Minibinder design against N-(5'-phosphoribosyl)anthranilate isomerase

Target, the isomerase from the Terrabacteria group: MTFVPGMVKICGLRDVEHALVAAEAGASALGFILAPSRRQVTPELLNDVRAHLAAMDPSPRIVAVVVNEPEAALRDIVERARPDVVQFSGDEAAAILHDLGAAAFRTVRVPEGATLDGVRYMIDPWLDHACPVDAVLIEAQSPGHFGGTGKVADWELAARLAETYPLVLAGGLTPENVGAGIARVRPSGVDVSSGVEVDGVKSAERIREFIDVARRGFDGARAAEC

Starting binder, 92 residues: MELKDFTLNELREIAISVLNVLIDYEKNDKIREKFEEIKEEVMKGYKVSFISKKAGAFIYNNLHKLDRKELIKLVSELLYEIAIKEEEGEEE

This is the structural model for those sequences.
């Protein structure tokens, strides 16, 4: 996993063209959703992207996002897609990390009103494992909606978690708000999907803008600590 | 709050979360395999979705306060309520 300052992940990519835009703009990780969704892709796309990135140095990590895959199906995905990272976004127990054959991320969707201790309890098995995840992605928004001041409340909890966890801030991020999110949360990384889309389609311009703003945010946050 | 006040799918969300904790902290392989089998059975009826607001609040505010014996008792109670709601033909 990267301990380079500030991971920037572009998720929900569906084609080589936008994956290359993100890579060339400096994304640290490229996310591809293998679970049922409007952004679902096949393992073969990950191989196509990898082939196009072969000459790039450094190249971004290729992330396969999965939801509740049985162990046999998961092994098949890892063998066929050969991802750098598997991102577990379902109801998996941390026990699934055993003998995975790839690095891992864990997505945690924090409900409104969750306590800090409650969230830590749900995260800790994934970091205490013999083969721990490289990062925990925290989604700080309610399903279906992006509330008014809910951002501030969720970001305060995320900030507390970021003090001790390799936390990636996710959910509702856009080029317009990611700078504030980084300054407030001080995360190890950021993740975006719909915030770089226009009418449900990835926008090369918004991808570039998001990465640029996030990079400046991480550089600024590090300077402020000094 | 009483378990009967949750919907069938909410009970499954809670049960899966409790079982994950039991699985991840269990050192005995045979006992862990038993918890995994129970989880698989609960997942057969489970409609994959984001954790509901009500179930999520229960999970994230309560599970860290329970010891192993209390968690085992809770999963037993959840399985009972799930079975009752399945007999009643309840849908999420």
């Amino acid at each position: 996993m990267t301990f380079v300052p500030g991971m920037v992940k572009i998720c929900g990519l569906r084609d080589v063209e936008h994956a290359l835009v993100a890579a060339e703009a400096g994304a640290s990780a490229l996310g591809f959703i293998l679970a049922p969704s409007r952004r679902q892709v096949t393992p073969e796309l990950l191989n196509d992207v990898r082939a196009h990135l072969a000459a790039m140095d450094p190249s971004p990590r290729i992330v396969a996002v999965v939801v509740n895959e049985p162990e046999a199906a998961l092994r098949d995905i890892v063998e066929r897609a050969r991802p750098d990272v598997v991102q577990f976004s379902g109801d998996e127990a941390a026990a699934i990390l055993h003998d995975l054959g790839a690095a891992a991320f864990r997505t945690v969707r924090v409900p409104e009103g969750a306590t800090l201790d409650g969230v830590r309890y749900m995260i800790d098995p994934w970091l205490d494992h013999a083969c721990p995840v490289d990062a925990v992605l925290i989604e700080a928004q309610s399903p279906g909606h992006f509330g008014g001041t809910g951002k501030v409340a969720d970001w305060e909890l995320a900030a507390r978690l970021a003090e001790t966890y390799p936390l990636v801030l996710a959910g509702g991020l856009t080029p317009e708000n990611v700078g504030a999110g980084i300054a407030r949360v001080r995360p190890s990384g950021v993740d975006v999907s719909s915030g770089v889309e226009v009418d449900g389609v990835k926008s090369a311009e918004r991808i570039r803008e998001f990465i640029d703003v996030a990079r400046r945010g991480f550089d600024g946050a590090r300077a402020a600590e000094c | 709050m009483e378990l009967k006040d949750f919907t069938l799918n909410e009970l499954r969300e809670i049960a899966i979360s409790v079982l994950n904790v039991l699985i991840d902290y269990e050192k005995n392989d045979k006992i862990r395999e038993k918890f995994e089998e129970i989880k698989e059975e609960v997942m057969k009826g489970y409609k994959v979705s984001f954790i509901s607001k009500k179930a999520g609040a229960f999970i994230y505010n309560n599970l860290h306060k329970l010891d192993r014996k209390e968690l085992i008792k809770l999963v037993s109670e959840l399985l009972y309520e799930i079975a009752i709601k399945e007999e009643e033909g309840e849908e999420e």

The site comprises target loop residues Val67, Asn68 and Asp91 to Ala93, a helix carrying Ala94 and Ala95, a strand and loop from Val108 to Thr115, and helical residues from Asp117 to Pro125, with Gln141 nearby. All complexes here are computed models, so every binding outcome is a prediction rather than a measurement.

Each step modifies the current lead, initially the starting binder. Residues belong to the binder unless assigned to the target.

Step 1. D24N, K53S and A57L alter Asp24, which hydrogen-bonds to the backbone of target Ala94 and Ala95; Lys53, salt-bridged to target Glu112; and Ala57, which grazes target Pro111. The resulting binder is predicted to grip far less firmly than the current lead. No reliable pose emerges. Losing Asp24's charge may matter, since carboxylates suit backbone amides near the start of a helix.

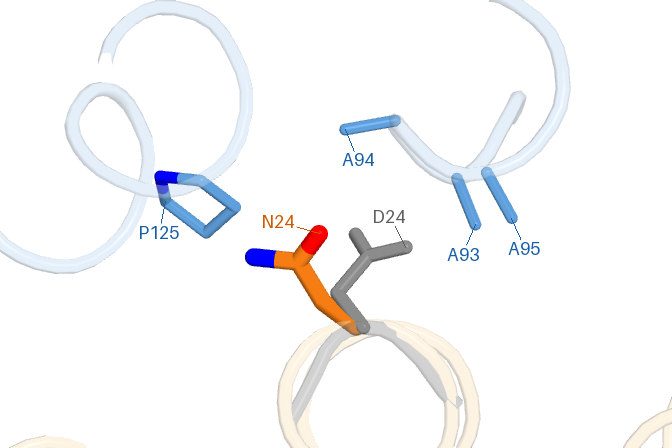
D24N beside target Ala93, Ala94, Ala95 and Pro125, with the old side chain gray, the new one orange and target residues blue. These views use one predicted model apiece and draw its polar contacts as dashes; the text follows the consensus of the predictions, so the two can differ.

Step 2. Y25V, Y46K and H64N replace Tyr25, resting on target Pro125; Tyr46, packed against and hydrogen-bonded to target Asp91; and His64, lying on target Asp117, Gly118 and Tyr121. Predicted affinity falls steeply, and the binder's placement is uncertain. Three rings disappear together, so none can be singled out.

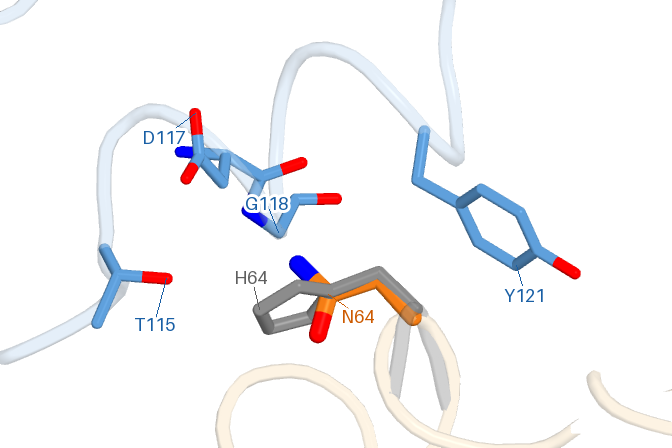
H64N with target Asp117, Gly118 and Tyr121.

Step 3. I23L, Y46K and K53R change Ile23, which brushes target Ala93 and Ala95, and the partners of target Asp91 and Glu112. The modelled complex appears far less stable than the current lead's, with no dependable pose. The other mutations being conservative, Y46K is the suspect: a complementary charge may not replace a ring.

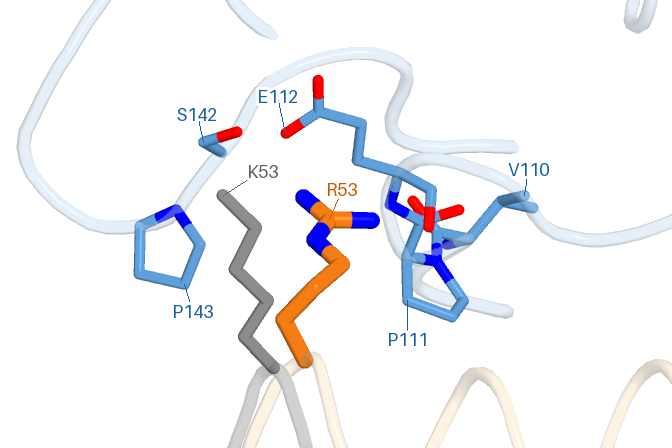
K53R with target Pro111 and Glu112.

Step 4. Y46F and F50E remove the hydroxyl facing target Asp91 and the ring resting on target Arg109. Predicted recognition is much poorer than in the current lead, and the docking is unresolved. Glutamate could pair with arginine in principle, but may not repay the lost packing and hydrogen bond.

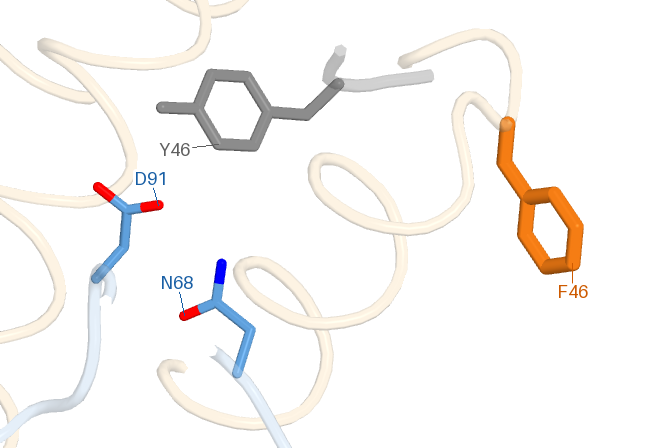
Y46F with target Asn68 and Asp91.

Step 5. A57W and H64Y enlarge Ala57, at the edge of target Pro111, and His64, against target Asp117, Gly118 and Tyr121. The predicted effect is much weaker binding. Without a trustworthy pose, crowding by either ring is only a guess.

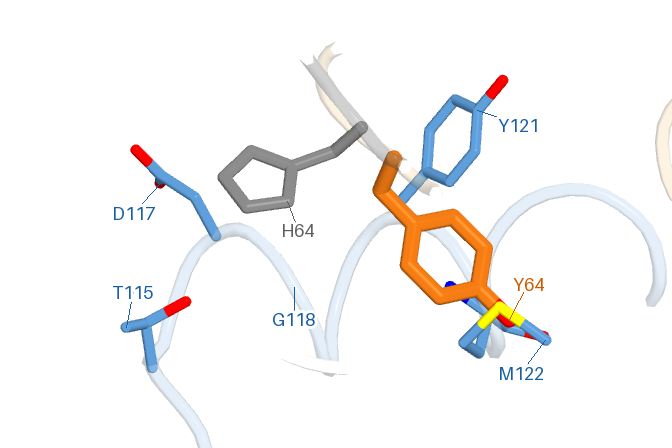
H64Y with target Asp117, Gly118 and Tyr121.

Step 6. Y60R, H64N and L71E affect Tyr60, nestled among target Val108, Pro111, Ala114, Val119 and Met122, plus His64 and Leu71, which respectively pack on and skim target Tyr121. This yields a binder with a far looser predicted grip than the current lead and no settled position. Arginine probably suits that nonpolar pocket poorly, though it is not tested alone.

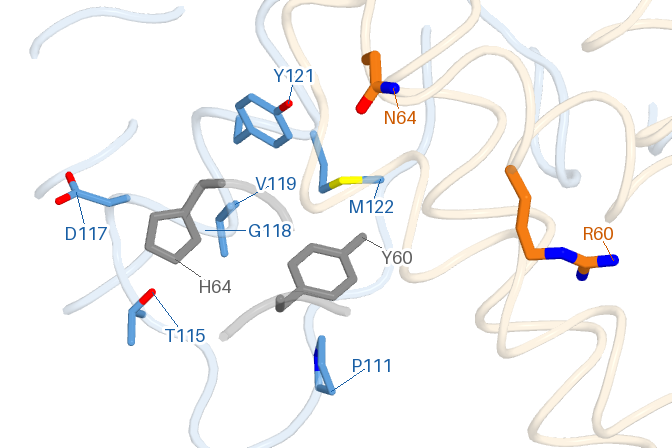
Y60R and H64N with target Pro111, Val119, Tyr121 and Met122.

Step 7. D24S and Y46W change the hydrogen-bonding partners of the target's Ala94 and Ala95 backbone and its Asp91. The variant shows a large predicted affinity loss and no credible pose. As in step 1, Asp24's carboxylate is gone, a plausible but unproven cause.

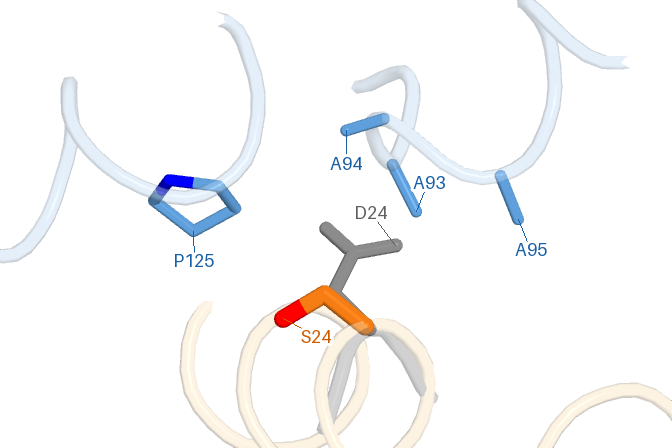
D24S with target Ala93, Ala94, Ala95 and Pro125.

Step 8. E36M and I59V replace Glu36, which has no steady contact, and Ile59, packed on target Met122. The modelled complex appears more stable, and this becomes the current lead. Met36 grazes target Ala95 and Val59 stays on target Met122, while Tyr46 loses its hydrogen bond to target Asp91. These contacts do not explain the gain, though removing a negative charge near an acidic surface may help.

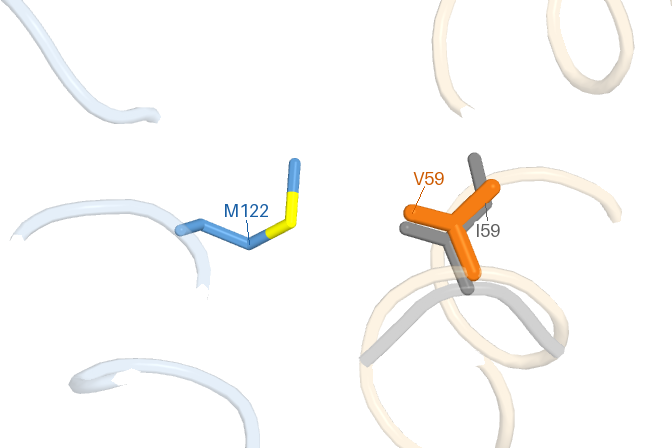
I59V with target Met122.

Step 9. V59W and L63I alter the residues resting on target Met122 and Tyr121, respectively. Predicted recognition is far poorer than in the current lead. Both contacts persist, leaving the cause unclear; tryptophan may be too bulky where valine and isoleucine fit.

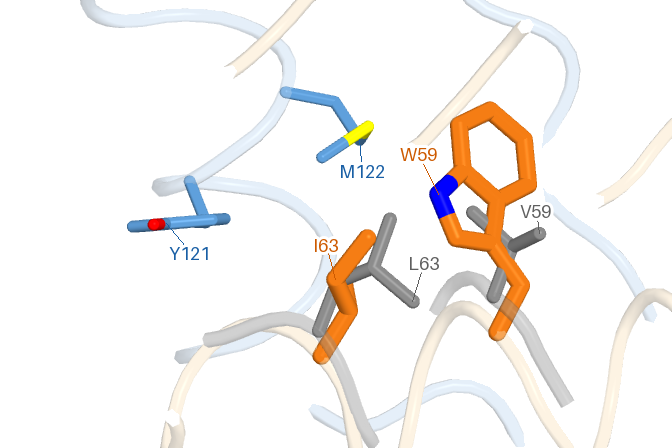
L63I and V59W with target Tyr121 and Met122.

Step 10. Y46H, N61S and L63P replace Tyr46, against target Asp91; Asn61, hydrogen-bonded to the backbone of target Thr115; and Leu63, on target Tyr121. Binding is expected to get much weaker. His46 loses contact, Ser61 only brushes the target loop, and Pro63 shifts to target Asp117. Despite new packing elsewhere, Val21 and Val59 disengage, suggesting that proline distorts the third helix.

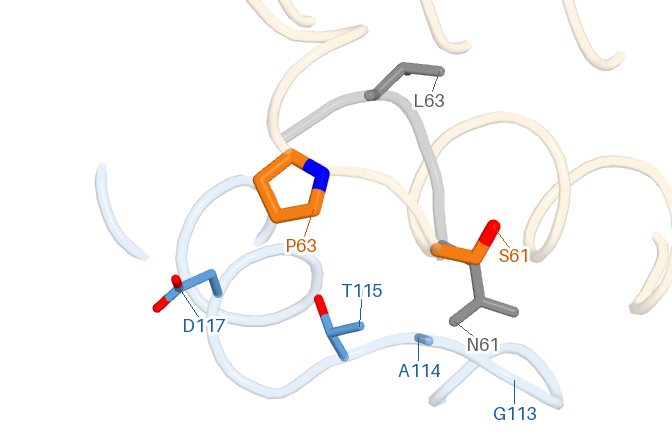
L63P and N61S with target Gly113, Ala114, Thr115 and Asp117.

Step 11. K39V, F50Q and N61Y change Lys39 and Asn61, hydrogen-bonded to the backbone of target Asp91 and Thr115 respectively, and Phe50, now just grazing target Arg109. The binder is predicted to hold far less firmly than the current lead and has no clear pose. Valine cannot reproduce lysine's bond, and tyrosine probably cannot match asparagine's geometry.

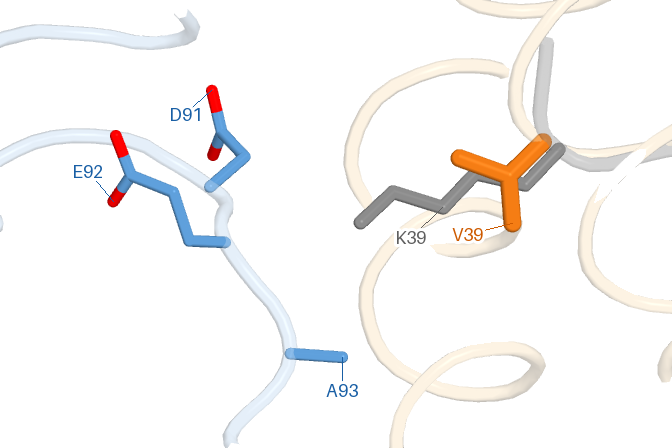
K39V with target Asp91, Glu92 and Ala93.

Step 12. K39I, G56P and L71S replace Lys39, bonded to the target's Asp91 backbone, and Gly56 and Leu71, which skim target Pro111 and Tyr121 respectively. Predicted affinity drops sharply. Pro56 packs on target Pro111, but Ile39 and Ser71 make no steady contact, and Glu13 approaches the like-charged target Asp91. Repulsion, the lost bond and a proline in the helix could each contribute.

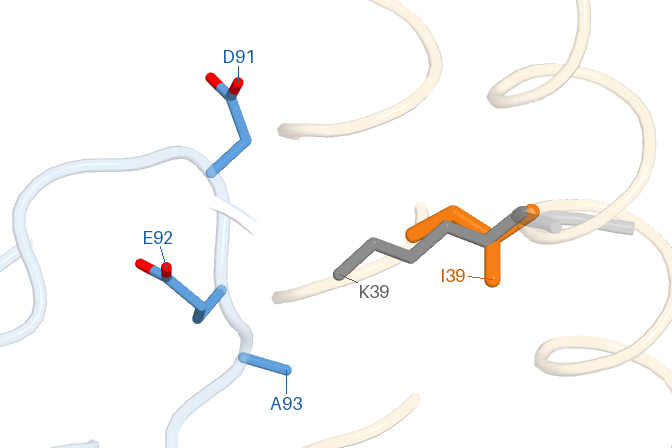
K39I with target Asp91, Glu92 and Ala93.

Step 13. I51Y, G56Q and A57L enlarge residues in slight contact, Ile51 with target Arg109 and the others with target Pro111. The modelled complex appears more stable, making this the current lead. Tyr51 packs on target Arg109 and Asp91, hydrogen-bonding to the latter. Gln56 meets target Pro111, Leu57 covers target Pro111, Gly113 and Ala114, and Asn61 adds a bond to the target's Gly113 backbone. Fuller packing is the likely reason, and A57L now looks less responsible for step 1.

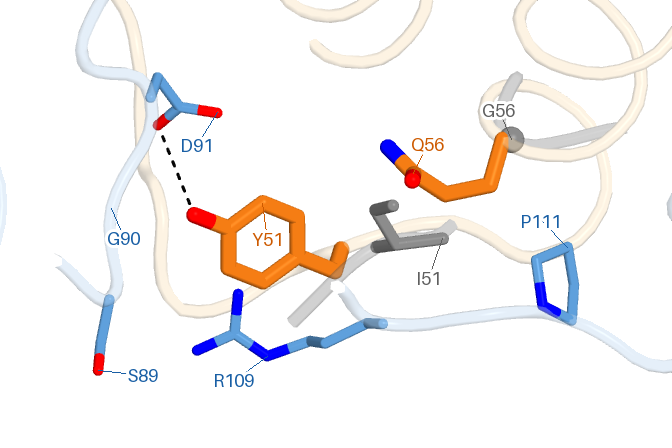
I51Y and G56Q with target Asp91, Arg109 and Pro111.

Step 14. N28D, M36I and S49Q change Asn28 and Ser49, neither in steady contact, and Met36, which brushes target Ala95. Predicted recognition about equals that of the current lead, which is retained. None of the new residues engages the target, probably explaining the tolerance.

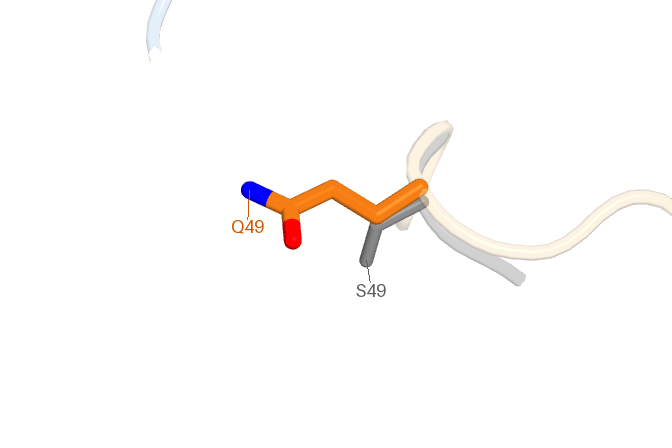
S49Q, with no target residue near enough to draw.

Step 15. I16M, N20D and K39R alter residues around target Asp91: Ile16 packs on it, while Asn20 and Lys39 hydrogen-bond to its backbone. Binding is predicted to become much weaker, with no reliable pose. Asp20 is the chemical suspect, replacing a hydrogen-bond donor with a negative charge beside target Asp91 and Glu92.

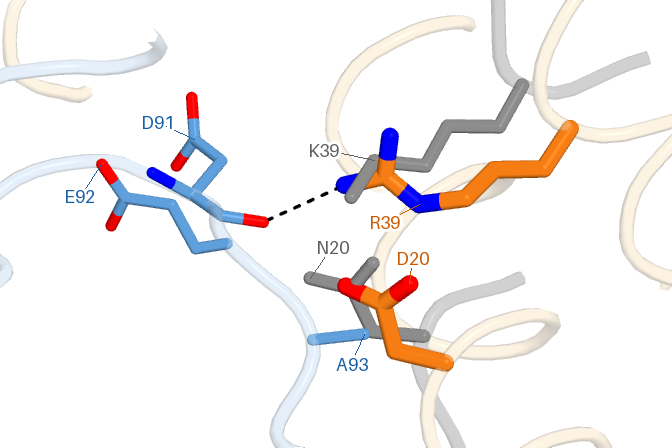
N20D and K39R with target Asp91, Glu92 and Ala93.

Step 16. E13Q, Y25N and Y46W replace Glu13, without steady contact; Tyr25, on target Pro125; and Tyr46, on target Asp91. This yields a binder predicted to grip more firmly, and it becomes the current lead. Trp46 packs against and hydrogen-bonds to target Asp91, which Tyr51 and Ile16 release. Gln13 and Asn25 make no steady contact, while Val21, Lys53 and Tyr60 gain packing. The indole's hydrogen bond and reduced negative charge may both help, which shifts suspicion for step 7 toward D24S.

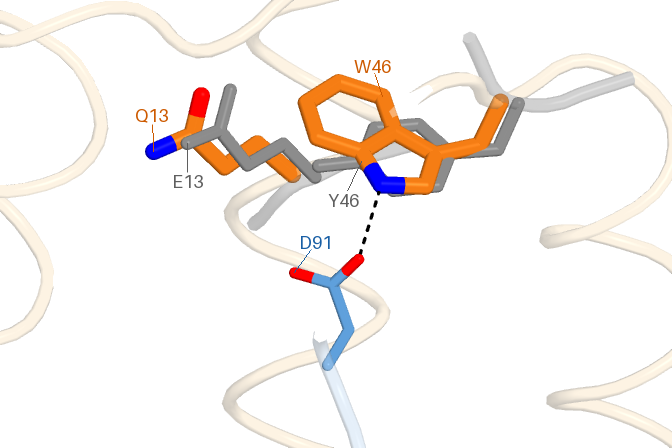
Y46W and E13Q with target Asp91.

Step 17. Q56R and L71A change Gln56, packed on target Pro111, and Leu71, grazing target Tyr121. The variant shows a predicted affinity loss, and the current lead stands. Arg56 keeps its packing and hydrogen-bonds to target Gln141, while Lys53 salt-bridges to target Glu112. However, Ala71 loses contact, and Val21, Lys53 and Tyr60 surrender their latest packing gains, though Tyr60 picks up target Val108. The added polar bonds apparently do not compensate.

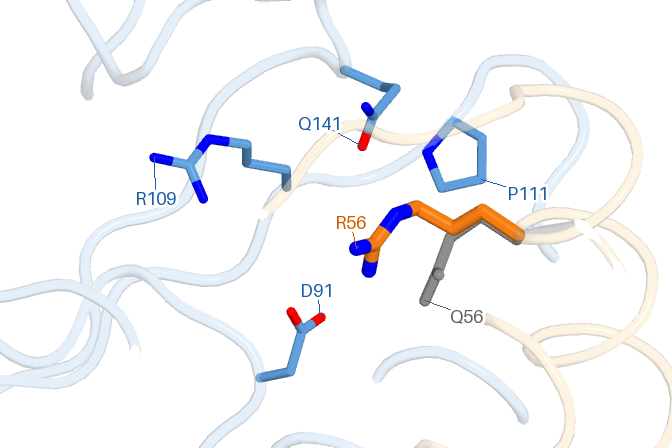
Q56R with target Arg109, Pro111 and Gln141.

The best design comes from step 16 and carries E13Q, Y25N, E36M, Y46W, I51Y, G56Q, A57L and I59V. It has a confidently modelled interface and is predicted to bind far better than the starting binder.

Final binder: MELKDFTLNELRQIAISVLNVLIDNEKNDKIREKFMEIKEEVMKGWKVSFYSKKAQLFVYNNLHKLDRKELIKLVSELLYEIAIKEEEGEEE

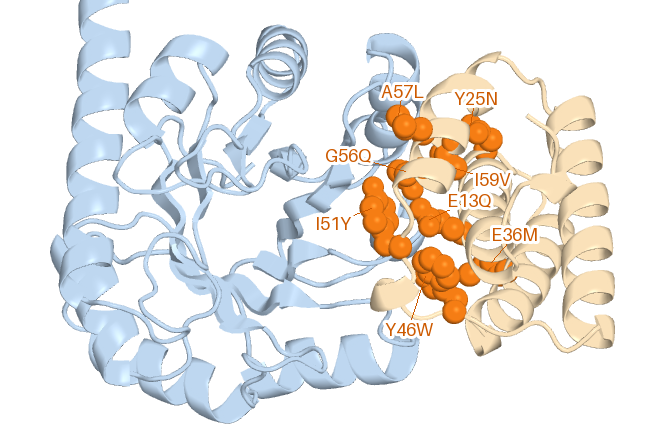
The final complex, with the target pale blue, the binder pale orange and side chains that differ from the start as orange spheres.

Because the mutations come in groups, preferences at single positions remain inferences. Around target Asp91, the predictions favor hydrogen-bond donors, Asn20 and Lys39 for its backbone, and a large aromatic donor at position 46, preferably tryptophan. They also favor keeping Asp24 against the backbone of target Ala94 and Ala95.

Along the target's Arg109 to Thr115 stretch, the models favor close packing from Tyr51, Gln56 and Leu57, with Tyr60 filling the nonpolar pocket and Asn61 bonding to the loop. Target Tyr121 and Met122 appear best covered by moderately sized aliphatic residues, Val21, Val59 and Leu63, with His64 alongside. The ring at position 25 and the salt bridge to target Glu112 seem dispensable.

The predictions argue against extra negative charge near target Asp91, proline in the third helix, tryptophan at positions 57 or 59, and trading aromatic packing at 46 or 60 for charge.